Editing a minibinder against a Streptomyces helix-turn-helix protein

The target was a helix-turn-helix domain-containing protein from Streptomyces, possibly just one domain of it: METADKATSASIERMLARLAHRLLELRTERGWTLEELERRTGVSHSTLWRFERGVTIPTTIFLAKVCNAYEYTVSDLFAEVENEETPASSGPVPSSTR

The starting design was a minibinder of 91 residues: QSPFSSYDPKGYKRFFENGEIDEYFLDDLQEQIAKAPRAFLIEIASYLSEEKAEKIRELFRKKLGKASGKEAKKIEKHIAIFEEAVAAANQ

Backbone model:
């Protein structure tokens, strides 16, 4: 009853937290400010801040814009987010240059 | 209709537990003050410790000190709305 729904909700919350944190890491690894990411994506820095702090869940369109600036695909991002609990030797995919 | 469906005050509750109150947060707060319903602002304010509320006031004061004309009046209005929400949250 509650066990299955609770486990699913907890799993989703962990995935969303990892997503937010990964977006923060991708920006900080590049040394970019939120204003720099805004310039590259066209997404306001307040909206980007909310994504990175887990205050709001990004839409697919916003993820596509942000991933494009990082030279990631959305699937690359989620592959890393889903695999974080069992860190593989692969690490971040450098993404295609296409 | 209301933008309620896109606002989740639980995100702010979690943020206040661990996050740093900085200029980026203040930008977001001003955006929420401009767009969000009063009830949402009151709920956000209800999650603030006195220490974090004072940090927000410090940031507002700093931003106001750099502003003039219409920008300063806009910030003063946002401060008033923030203080109303804090007051309502404490009742």
């Amino acid at each position: 009853m509650e066990t299955a729904d609770k486990a699913t909700s907890a799993s989703i919350e962990r995935m969303l937290a990892r997503l937010a944190h990964r977006l923060l890491e991708l920006r900080t690894e590049r040394g970019w400010t939120l204003e720099e990411l805004e310039r590259r994506t066209g997404v306001s820095h307040s909206t980007l801040w909310r994504f990175e702090r887990g205050v709001t869940i990004p839409t697919t369109i916003f993820l596509a814009k942000v991933c494009n600036a990082y030279e990631y695909t959305v699937s690359d991002l989620f592959a890393e987010v889903e695999n974080e609990e069992t860190p593989a030797s692969s690490g971040p995919v450098p993404s295609s240059t296409r | 209709q209301s933008p309620f469906s896109s606002y989740d005050p639980k995100g702010y509750k979690r943020f206040f537990e661990n996050g740093e109150i900085d200029e980026y947060f203040l930008d977001d707060l001003q955006e929420q003050i401009a767009k969000a319903p009063r009830a949402f602002l009151i709920e956000i304010a209800s999650y603030l410790s006195e220490e974090k509320a004072e940090k927000i006031r410090e940031l507002f004061r700093k931003k106001l000190g750099k502003a003039s004309g219409k920008e300063a009046k806009k910030i003063e209005k946002h401060i008033a709305i923030f203080e109303e929400a804090v007051a309502a949250a404490n009742q």

The site centered on the target helix bearing His45, Trp49, Arg50 and Arg53, with Val55 in the following loop and Leu34 and Glu35 on another helix. From the binder's first helix, Tyr12 and Phe15 reached Val55, and Phe15 also met Trp49 and Arg53. From its second, Tyr24, Phe25 and Asp28 gathered around Trp49, while Asp28 and Glu31 formed salt bridges with Arg50. All structures and outcomes here were computed predictions, and real binding may differ.

We began with D28E. The binder's Asp28 had lain against the target's Trp49 and paired with Arg50. This mutant ranked lower than the starting design, and the model could not place it reliably. Glutamate keeps the charge but adds a methylene, so the extra reach may have fitted poorly here.

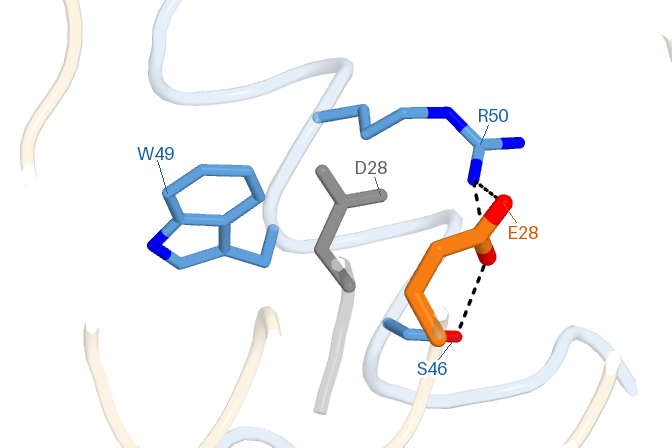
D28E near the target's Ser46, Trp49 and Arg50, with the old side chain gray, the new one orange and target residues blue. These views use one predicted model apiece and draw its polar contacts as dashes; the text follows the consensus of the predictions, so the two can differ.

Next came D8N, at a binder loop position where aspartate only grazed the target's Val55. The edit was predicted to be beneficial, and the mutant became the running best. The pose shifted: Asn8 made a backbone-to-backbone hydrogen bond with the target's Val55 and rested on Ile57. The binder's Ser6 paired its backbone with Ile57, and its Phe4 bonded to Thr59 and met Phe62, although its Tyr24 stopped packing on Glu35. Shedding a negative charge may have let this segment settle along the target's short strand.

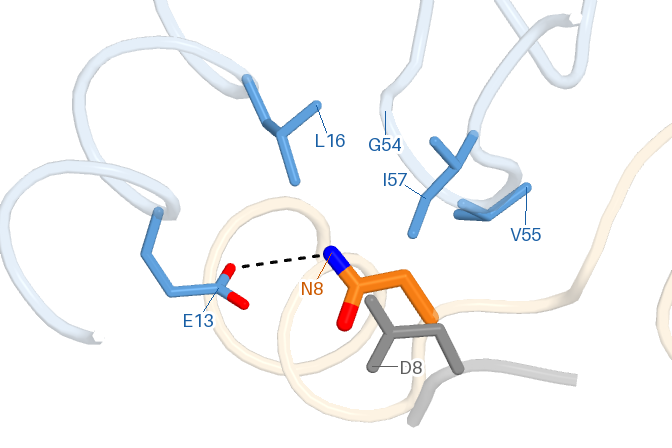
D8N near the target's Gly54, Val55 and Ile57, with the old binder laid onto the new pose.

N8S+R14H+F15Y+E31Q reached across the interface. The binder's Asn8 had held the target's Val55 and Ile57, Arg14 had paired with Glu13 and touched Ala17, Phe15 had covered Trp49 and Arg53, and Glu31 had paired with Arg50. The result was a large predicted loss, with no trustworthy pose. Removing charged partners for both Glu13 and Arg50 was a plausible cause, though no edit could be singled out.

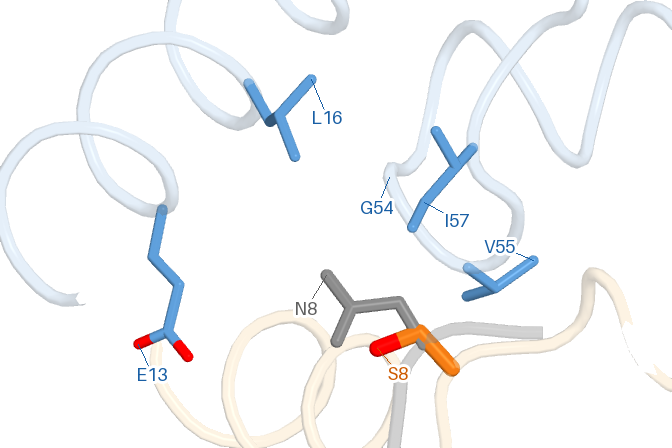
N8S beside the target's Gly54, Val55 and Ile57.

In Y12W+R14M+E31D+Q32F, the binder's Tyr12 had leaned on the target's Val55, Arg14 and Glu31 had made their salt bridges, and Gln32 had skimmed Arg50. It ranked far lower, and its placement was uncertain. Methionine cannot pair with the target's Glu13, aspartate shortens the reach toward Arg50, and the new rings add bulk; any of these might have mattered.

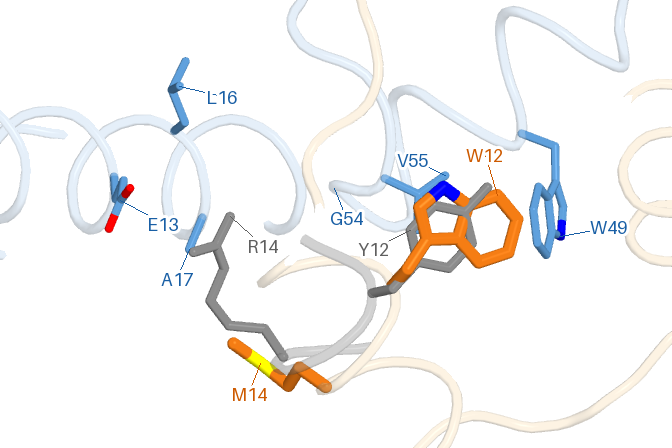
R14M and Y12W with the target's Glu13, Ala17, Trp49 and Val55.

N8S+R14F+F25L replaced the binder's Asn8, on the target's Val55 and Ile57, its Arg14, on Glu13 and Ala17, and its Phe25, on Trp49. The prediction was strongly deleterious. No dependable complex emerged, perhaps because a salt bridge and a contact between aromatic rings were given up together.

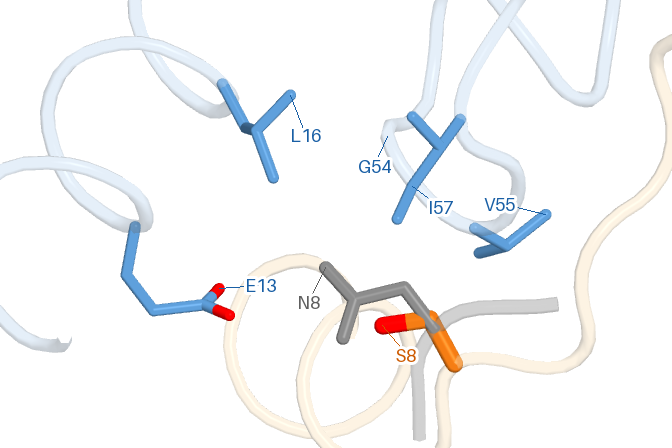
N8S near the target's Val55 and Ile57, with the mutant laid onto the earlier pose.

N8S+G11A+R14E+F25V changed those same binder positions along with Gly11, which had brushed the target's Arg53, Gly54 and Val55. This combination ranked far below the running best and had no settled pose. Glutamate at binder position 14 could have repelled the target's Glu13, and valine offers Trp49 less surface than phenylalanine does.

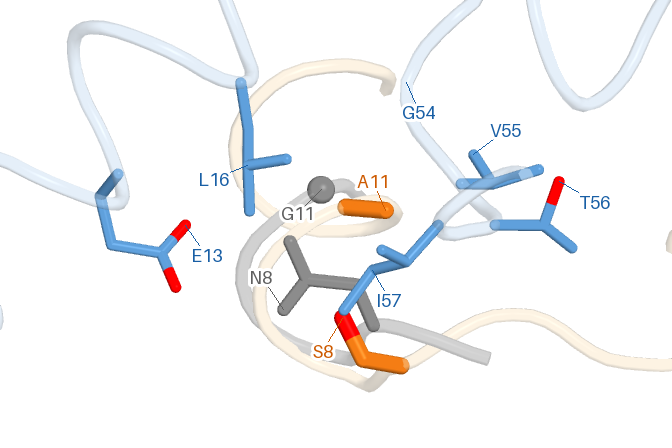
N8S and G11A near the target's Gly54 and Val55, with the mutant laid onto the earlier pose.

With N8S+R14F+F25I, the contacts at stake were again the binder's Asn8 on the target's Val55 and Ile57, Arg14 on Glu13 and Ala17, and Phe25 on Trp49. The mutant ranked lower. Its loss was smaller than that of the version with leucine at binder position 25, but neither was placed reliably, so contacts could not explain the difference.

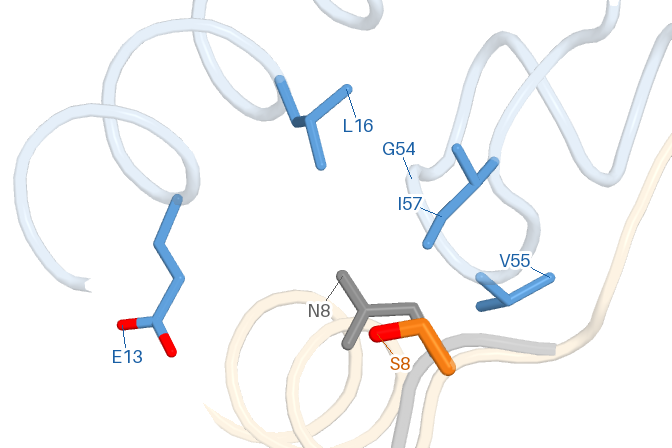
N8S with the target's Leu16, Val55 and Ile57.

We then saw F4Y+D22P+Y24F. The binder's Phe4 had met the target's Thr59 and Phe62, Asp22 had hardly reached Trp49, and Tyr24 had packed on Leu34 and Trp49 while hydrogen bonding to Glu35. A large loss was predicted, and the pose was left unresolved. Phenylalanine lacks the hydroxyl that probably bonded to Glu35, and proline restricts the backbone, but these effects could not be separated from the edit at binder position 4.

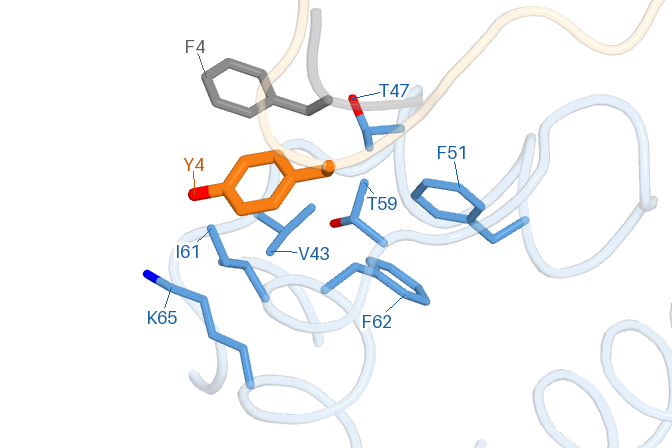
F4Y among the target's Val43, Thr59, Ile61 and Phe62.

S5F+N8L+G11L+R14N concentrated on the binder's N-terminal region. Its Ser5 had sat against the target's Phe51 and Thr56, Asn8 against Val55 and Ile57, Gly11 lightly by the Gly54 loop, and Arg14 against Glu13 and Ala17. This mutant ranked much lower, without a credible placement. Bulky hydrophobic side chains may have crowded a region where the two backbones ran close together.

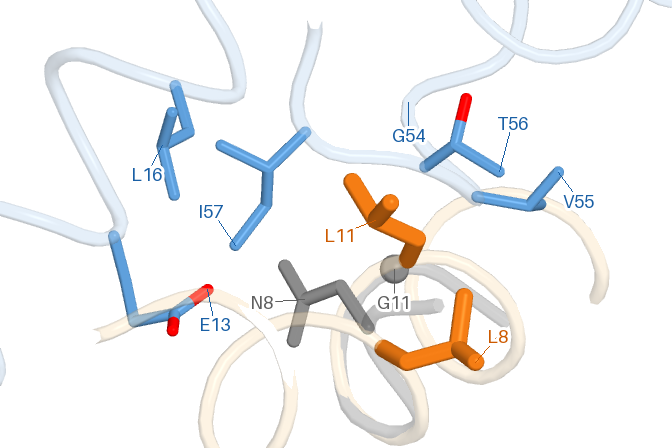
N8L and G11L near the target's Gly54, Val55 and Ile57, with the mutant laid onto the earlier pose.

Y7D+N8E+R14K+F15W altered the binder's Tyr7, only lightly in touch with the target's Val55 and Thr56, plus Asn8 on Val55 and Ile57, Arg14 on Glu13 and Ala17, and Phe15 on Trp49 and Arg53. It was predicted to be highly deleterious. The model found no firm pose; returning a negative charge to binder position 8 might have undone the benefit of D8N, though the other edits clouded that reading.

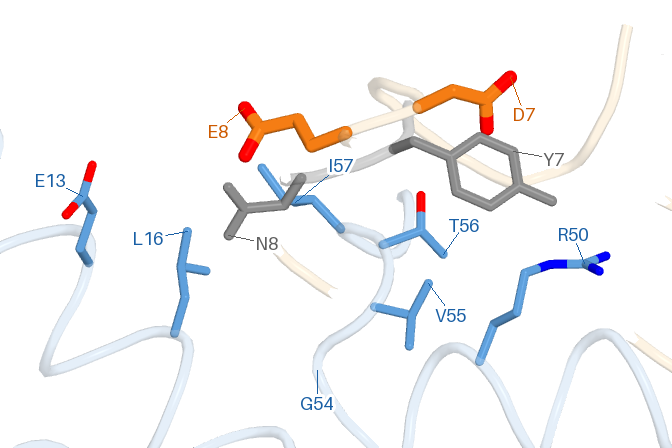
N8E and Y7D beside the target's Val55, Thr56 and Ile57.

D28H was a single edit of the binder aspartate that lay on the target's Trp49 and paired with Arg50. It ranked lower and could not be positioned with confidence. A mostly neutral histidine would give up that salt bridge, which likely mattered in this background.

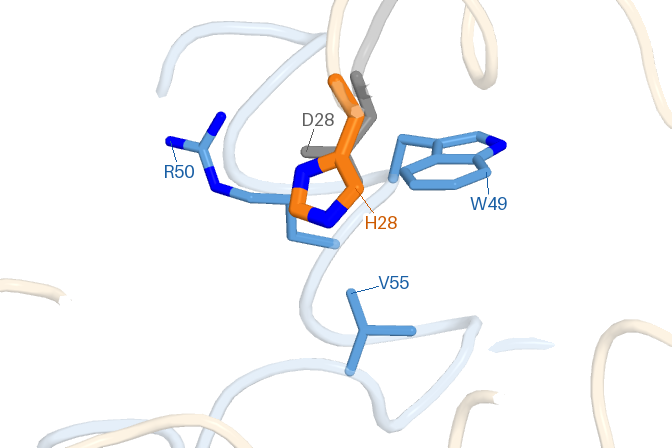
D28H next to the target's Trp49 and Arg50.

Y7M exchanged the binder tyrosine that skimmed the target's Val55 and Thr56. The edit was predicted to be neutral, and the running best stayed as it was. Methionine made the same faint contacts, suggesting that this side chain contributed little to the interface.

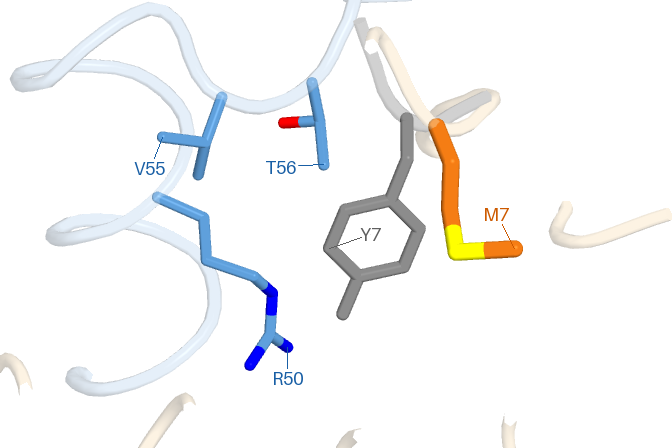
Y7M with the target's Arg50, Val55 and Thr56.

F15Y added a hydroxyl to the binder ring that covered the target's Trp49 and Arg53. The mutant ranked about level with the running best and was not kept. Tyrosine preserved that packing, although the binder's Phe4 lost the target's Thr59 and Phe62, and its Asn8 stopped packing on Ile57. The hydroxyl seemed tolerated, so it was unlikely to explain by itself the earlier loss that included F15Y.

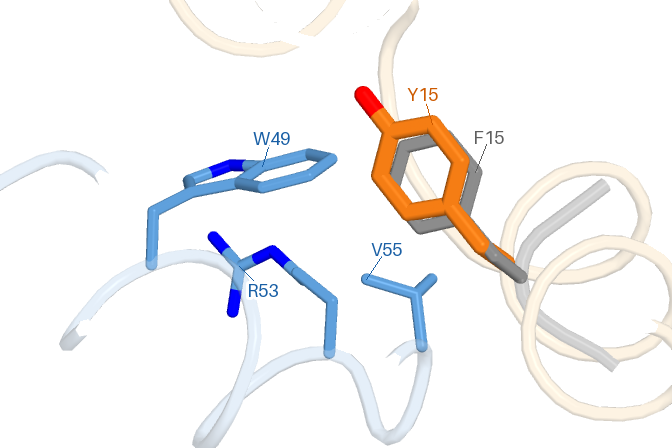
F15Y with the target's Trp49, Arg53 and Val55.

In S5E+S6I+K10E+D28H, the binder's Ser5 had touched the target's Phe51 and Thr56, Ser6 had paired backbones with Ile57, Lys10 had rested on Glu13, and Asp28 had met Trp49 and Arg50. This was a predicted gain, and all four edits entered the running best. Glu5 kept the old packing and added a salt bridge with the target's Arg50 and a hydrogen bond to Thr56. Ile6 and Glu10 retained their predecessors' contacts, His28 packed on Trp49 and Arg50, and the binder's Glu31 gained a hydrogen bond to the target's Ser46. Since D28H alone had been deleterious, Glu5 may have compensated by taking over the pairing with Arg50, though this comparison did not isolate it.

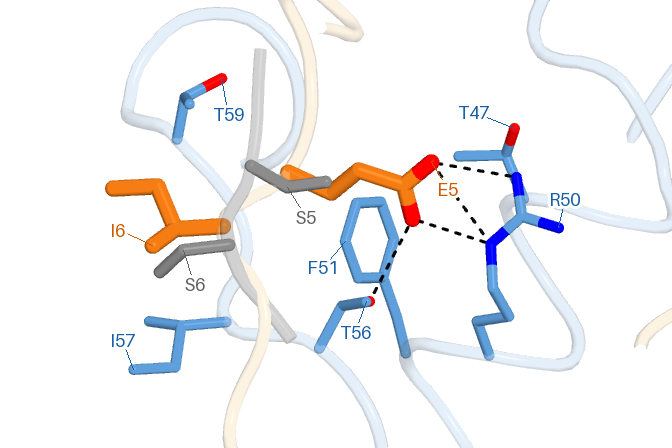
S5E and S6I with the target's Arg50, Phe51, Thr56 and Ile57.

Y12T put a small polar side chain where the binder's tyrosine had packed on the target's Val55. It ranked higher and was carried forward. Thr12 hydrogen bonded to the backbone of Val55, and the binder's Asn8 gained a bond to the backbone of the target's Gly54, while its Arg14 left Ala17. The target's loop apparently suited a short polar partner better than a large ring.

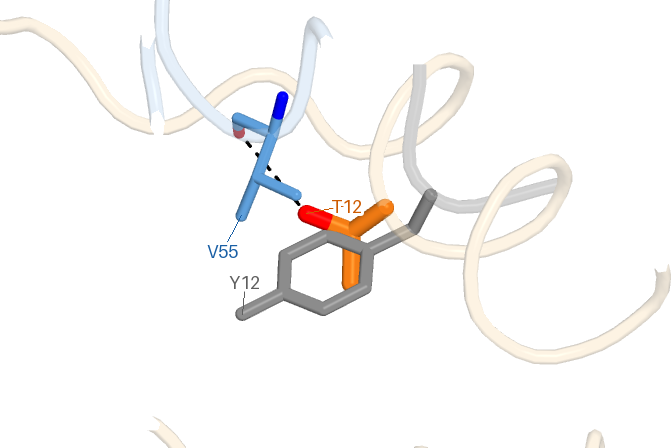
Y12T beside the target's Val55.

F4P+I6S+H28E+K55I followed. By now the binder's Phe4 nestled among the target's Val43, Ile61, Phe62 and Lys65 and paired backbones with Thr59. The binder's Ile6 bonded to Ile57 and touched Thr59, His28 packed on Trp49 and bonded to Arg50, and Lys55 had no lasting target contact. The predicted loss was large, with no reliable pose. Proline lacks a backbone NH and may have disrupted the pairing with Thr59, and glutamate at binder position 28 had already fared poorly in the starting design.

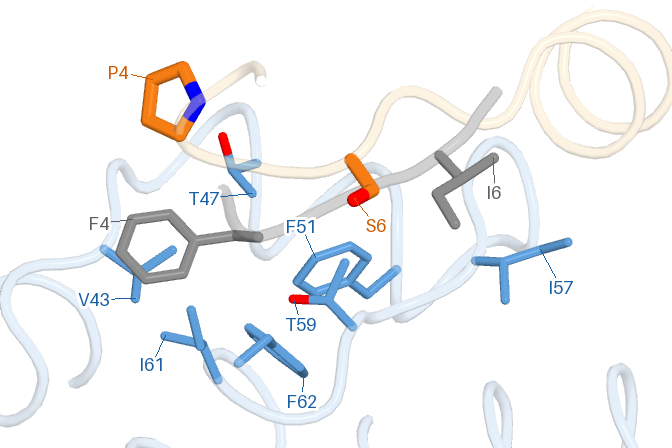
F4P and I6S near the target's Ile57, Thr59 and Phe62, with the mutant laid onto the earlier pose.

For P3N+N8T+E31Y, the binder's Pro3 had bonded through its backbone to the target's Thr59, Asn8 had bonded to Gly54 and Val55 and packed on Thr56 and Ile57, and Glu31 had engaged Ser46 and Arg50. The mutant fell far lower in the ranking, and its position was undetermined. Threonine may not reproduce asparagine's fit at the loop, and tyrosine cannot form a salt bridge, so either could have contributed.

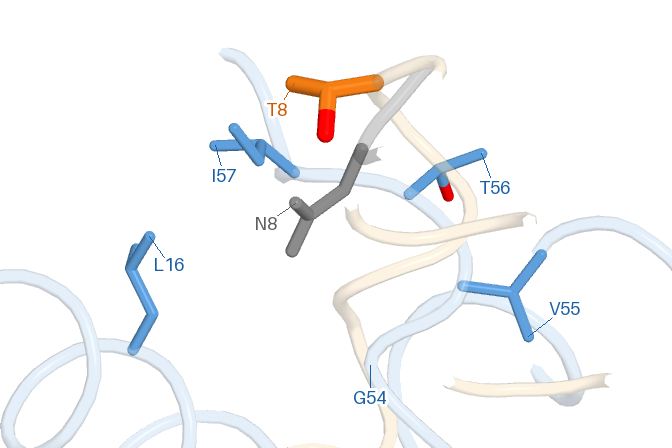
N8T near the target's Gly54, Val55 and Thr56, with the mutant laid onto the earlier pose.

E5I changed just the binder's Glu5, which had paired with the target's Arg50, hydrogen bonded to Thr47 and Thr56, and packed on both threonines and Phe51. It was predicted to be severely deleterious, leaving no convincing complex. With no other edit involved, this was direct evidence that the position mattered. Isoleucine offers neither charge nor side-chain hydrogen bonds, and hydrophobic packing apparently could not replace them.

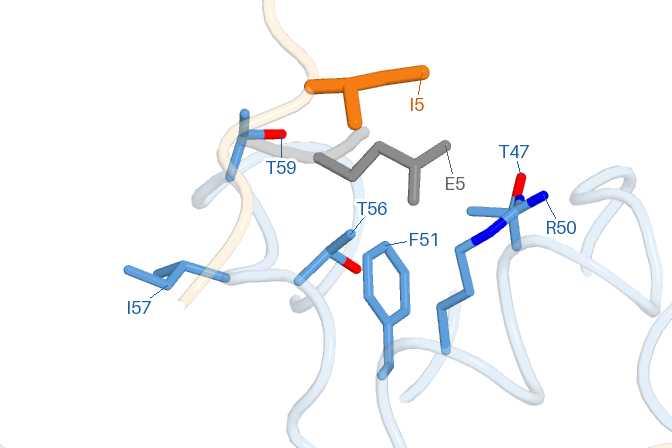
E5I among the target's Thr47, Arg50, Phe51 and Thr56.

P3H+F4N+F15M replaced the binder's Pro3, bonded to the target's Thr59, its Phe4, paired with Thr59 and packed among Val43, Ile61, Phe62 and Lys65, and its Phe15, on Trp49, Arg53 and Val55. The mutant ranked higher and became the running best. His3 only grazed Thr59, Asn4 kept the backbone pairing and the contact with Phe62, and Met15 covered the same residues as phenylalanine. The binder's Asn8 also stopped packing on the target's Thr56. These thinner contacts did not explain the gain, but they suggested that neither ring was essential.

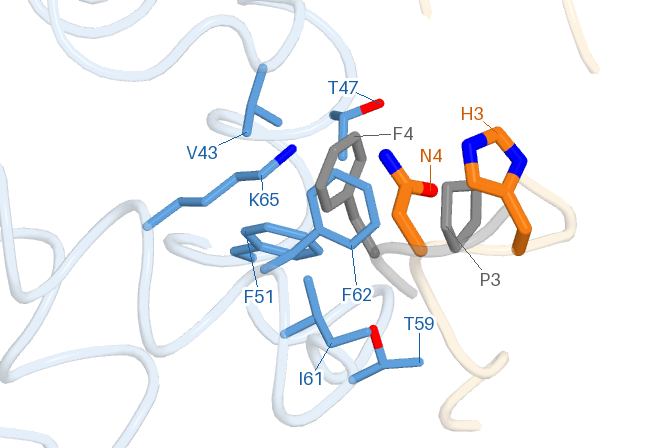
F4N and P3H with the target's Val43, Thr59, Ile61 and Phe62.

That mutant was the best overall, ranking far higher than the start with a confidently predicted interface. It carried P3H+F4N+S5E+S6I+D8N+K10E+Y12T+F15M+D28H: QSHNEIYNPEGTKRMFENGEIDEYFLDHLQEQIAKAPRAFLIEIASYLSEEKAEKIRELFRKKLGKASGKEAKKIEKHIAIFEEAVAAANQ

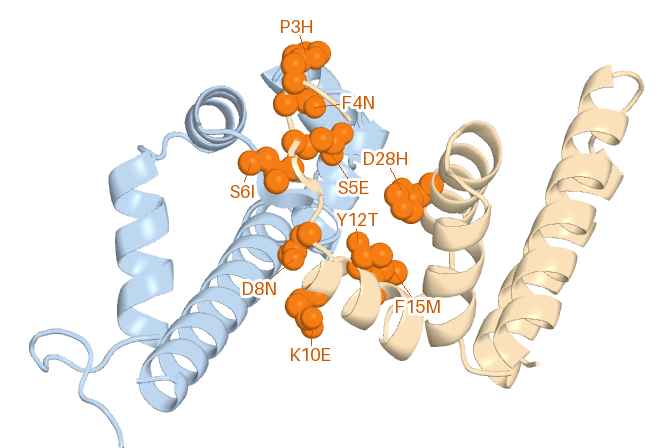
The whole final complex, with the target pale blue, the binder pale orange and side chains that differ from the start as orange spheres.

So what did this target want? The predictions favored a binder segment running along the target's Val55 to Thr59, with backbone hydrogen bonds from binder positions 4, 6 and 8. They favored glutamate at binder position 5, reaching the target's Arg50 and Thr56, and the neutral polar Asn8 and Thr12 against the backbone of its Gly54 and Val55. Around the target's Trp49, the best design used Met15, where phenylalanine or tyrosine had also fitted, and the aromatic Tyr24 and Phe25. Its Tyr24 also bonded to the target's Glu35, and its Glu31 paired with Arg50, although positions 24, 25 and 31 were never edited alone.

The predictions argued against isoleucine at binder position 5, aspartate at 8 and glutamate at 28, and supported histidine at 28 only in designs that also had Glu5. Less certainly, because they came in combinations, they disfavored proline at 4, bulky residues at 8 and 11, and replacing Arg14. Above all, they favored close backbone pairing and well-placed acidic partners for the target's Arg50.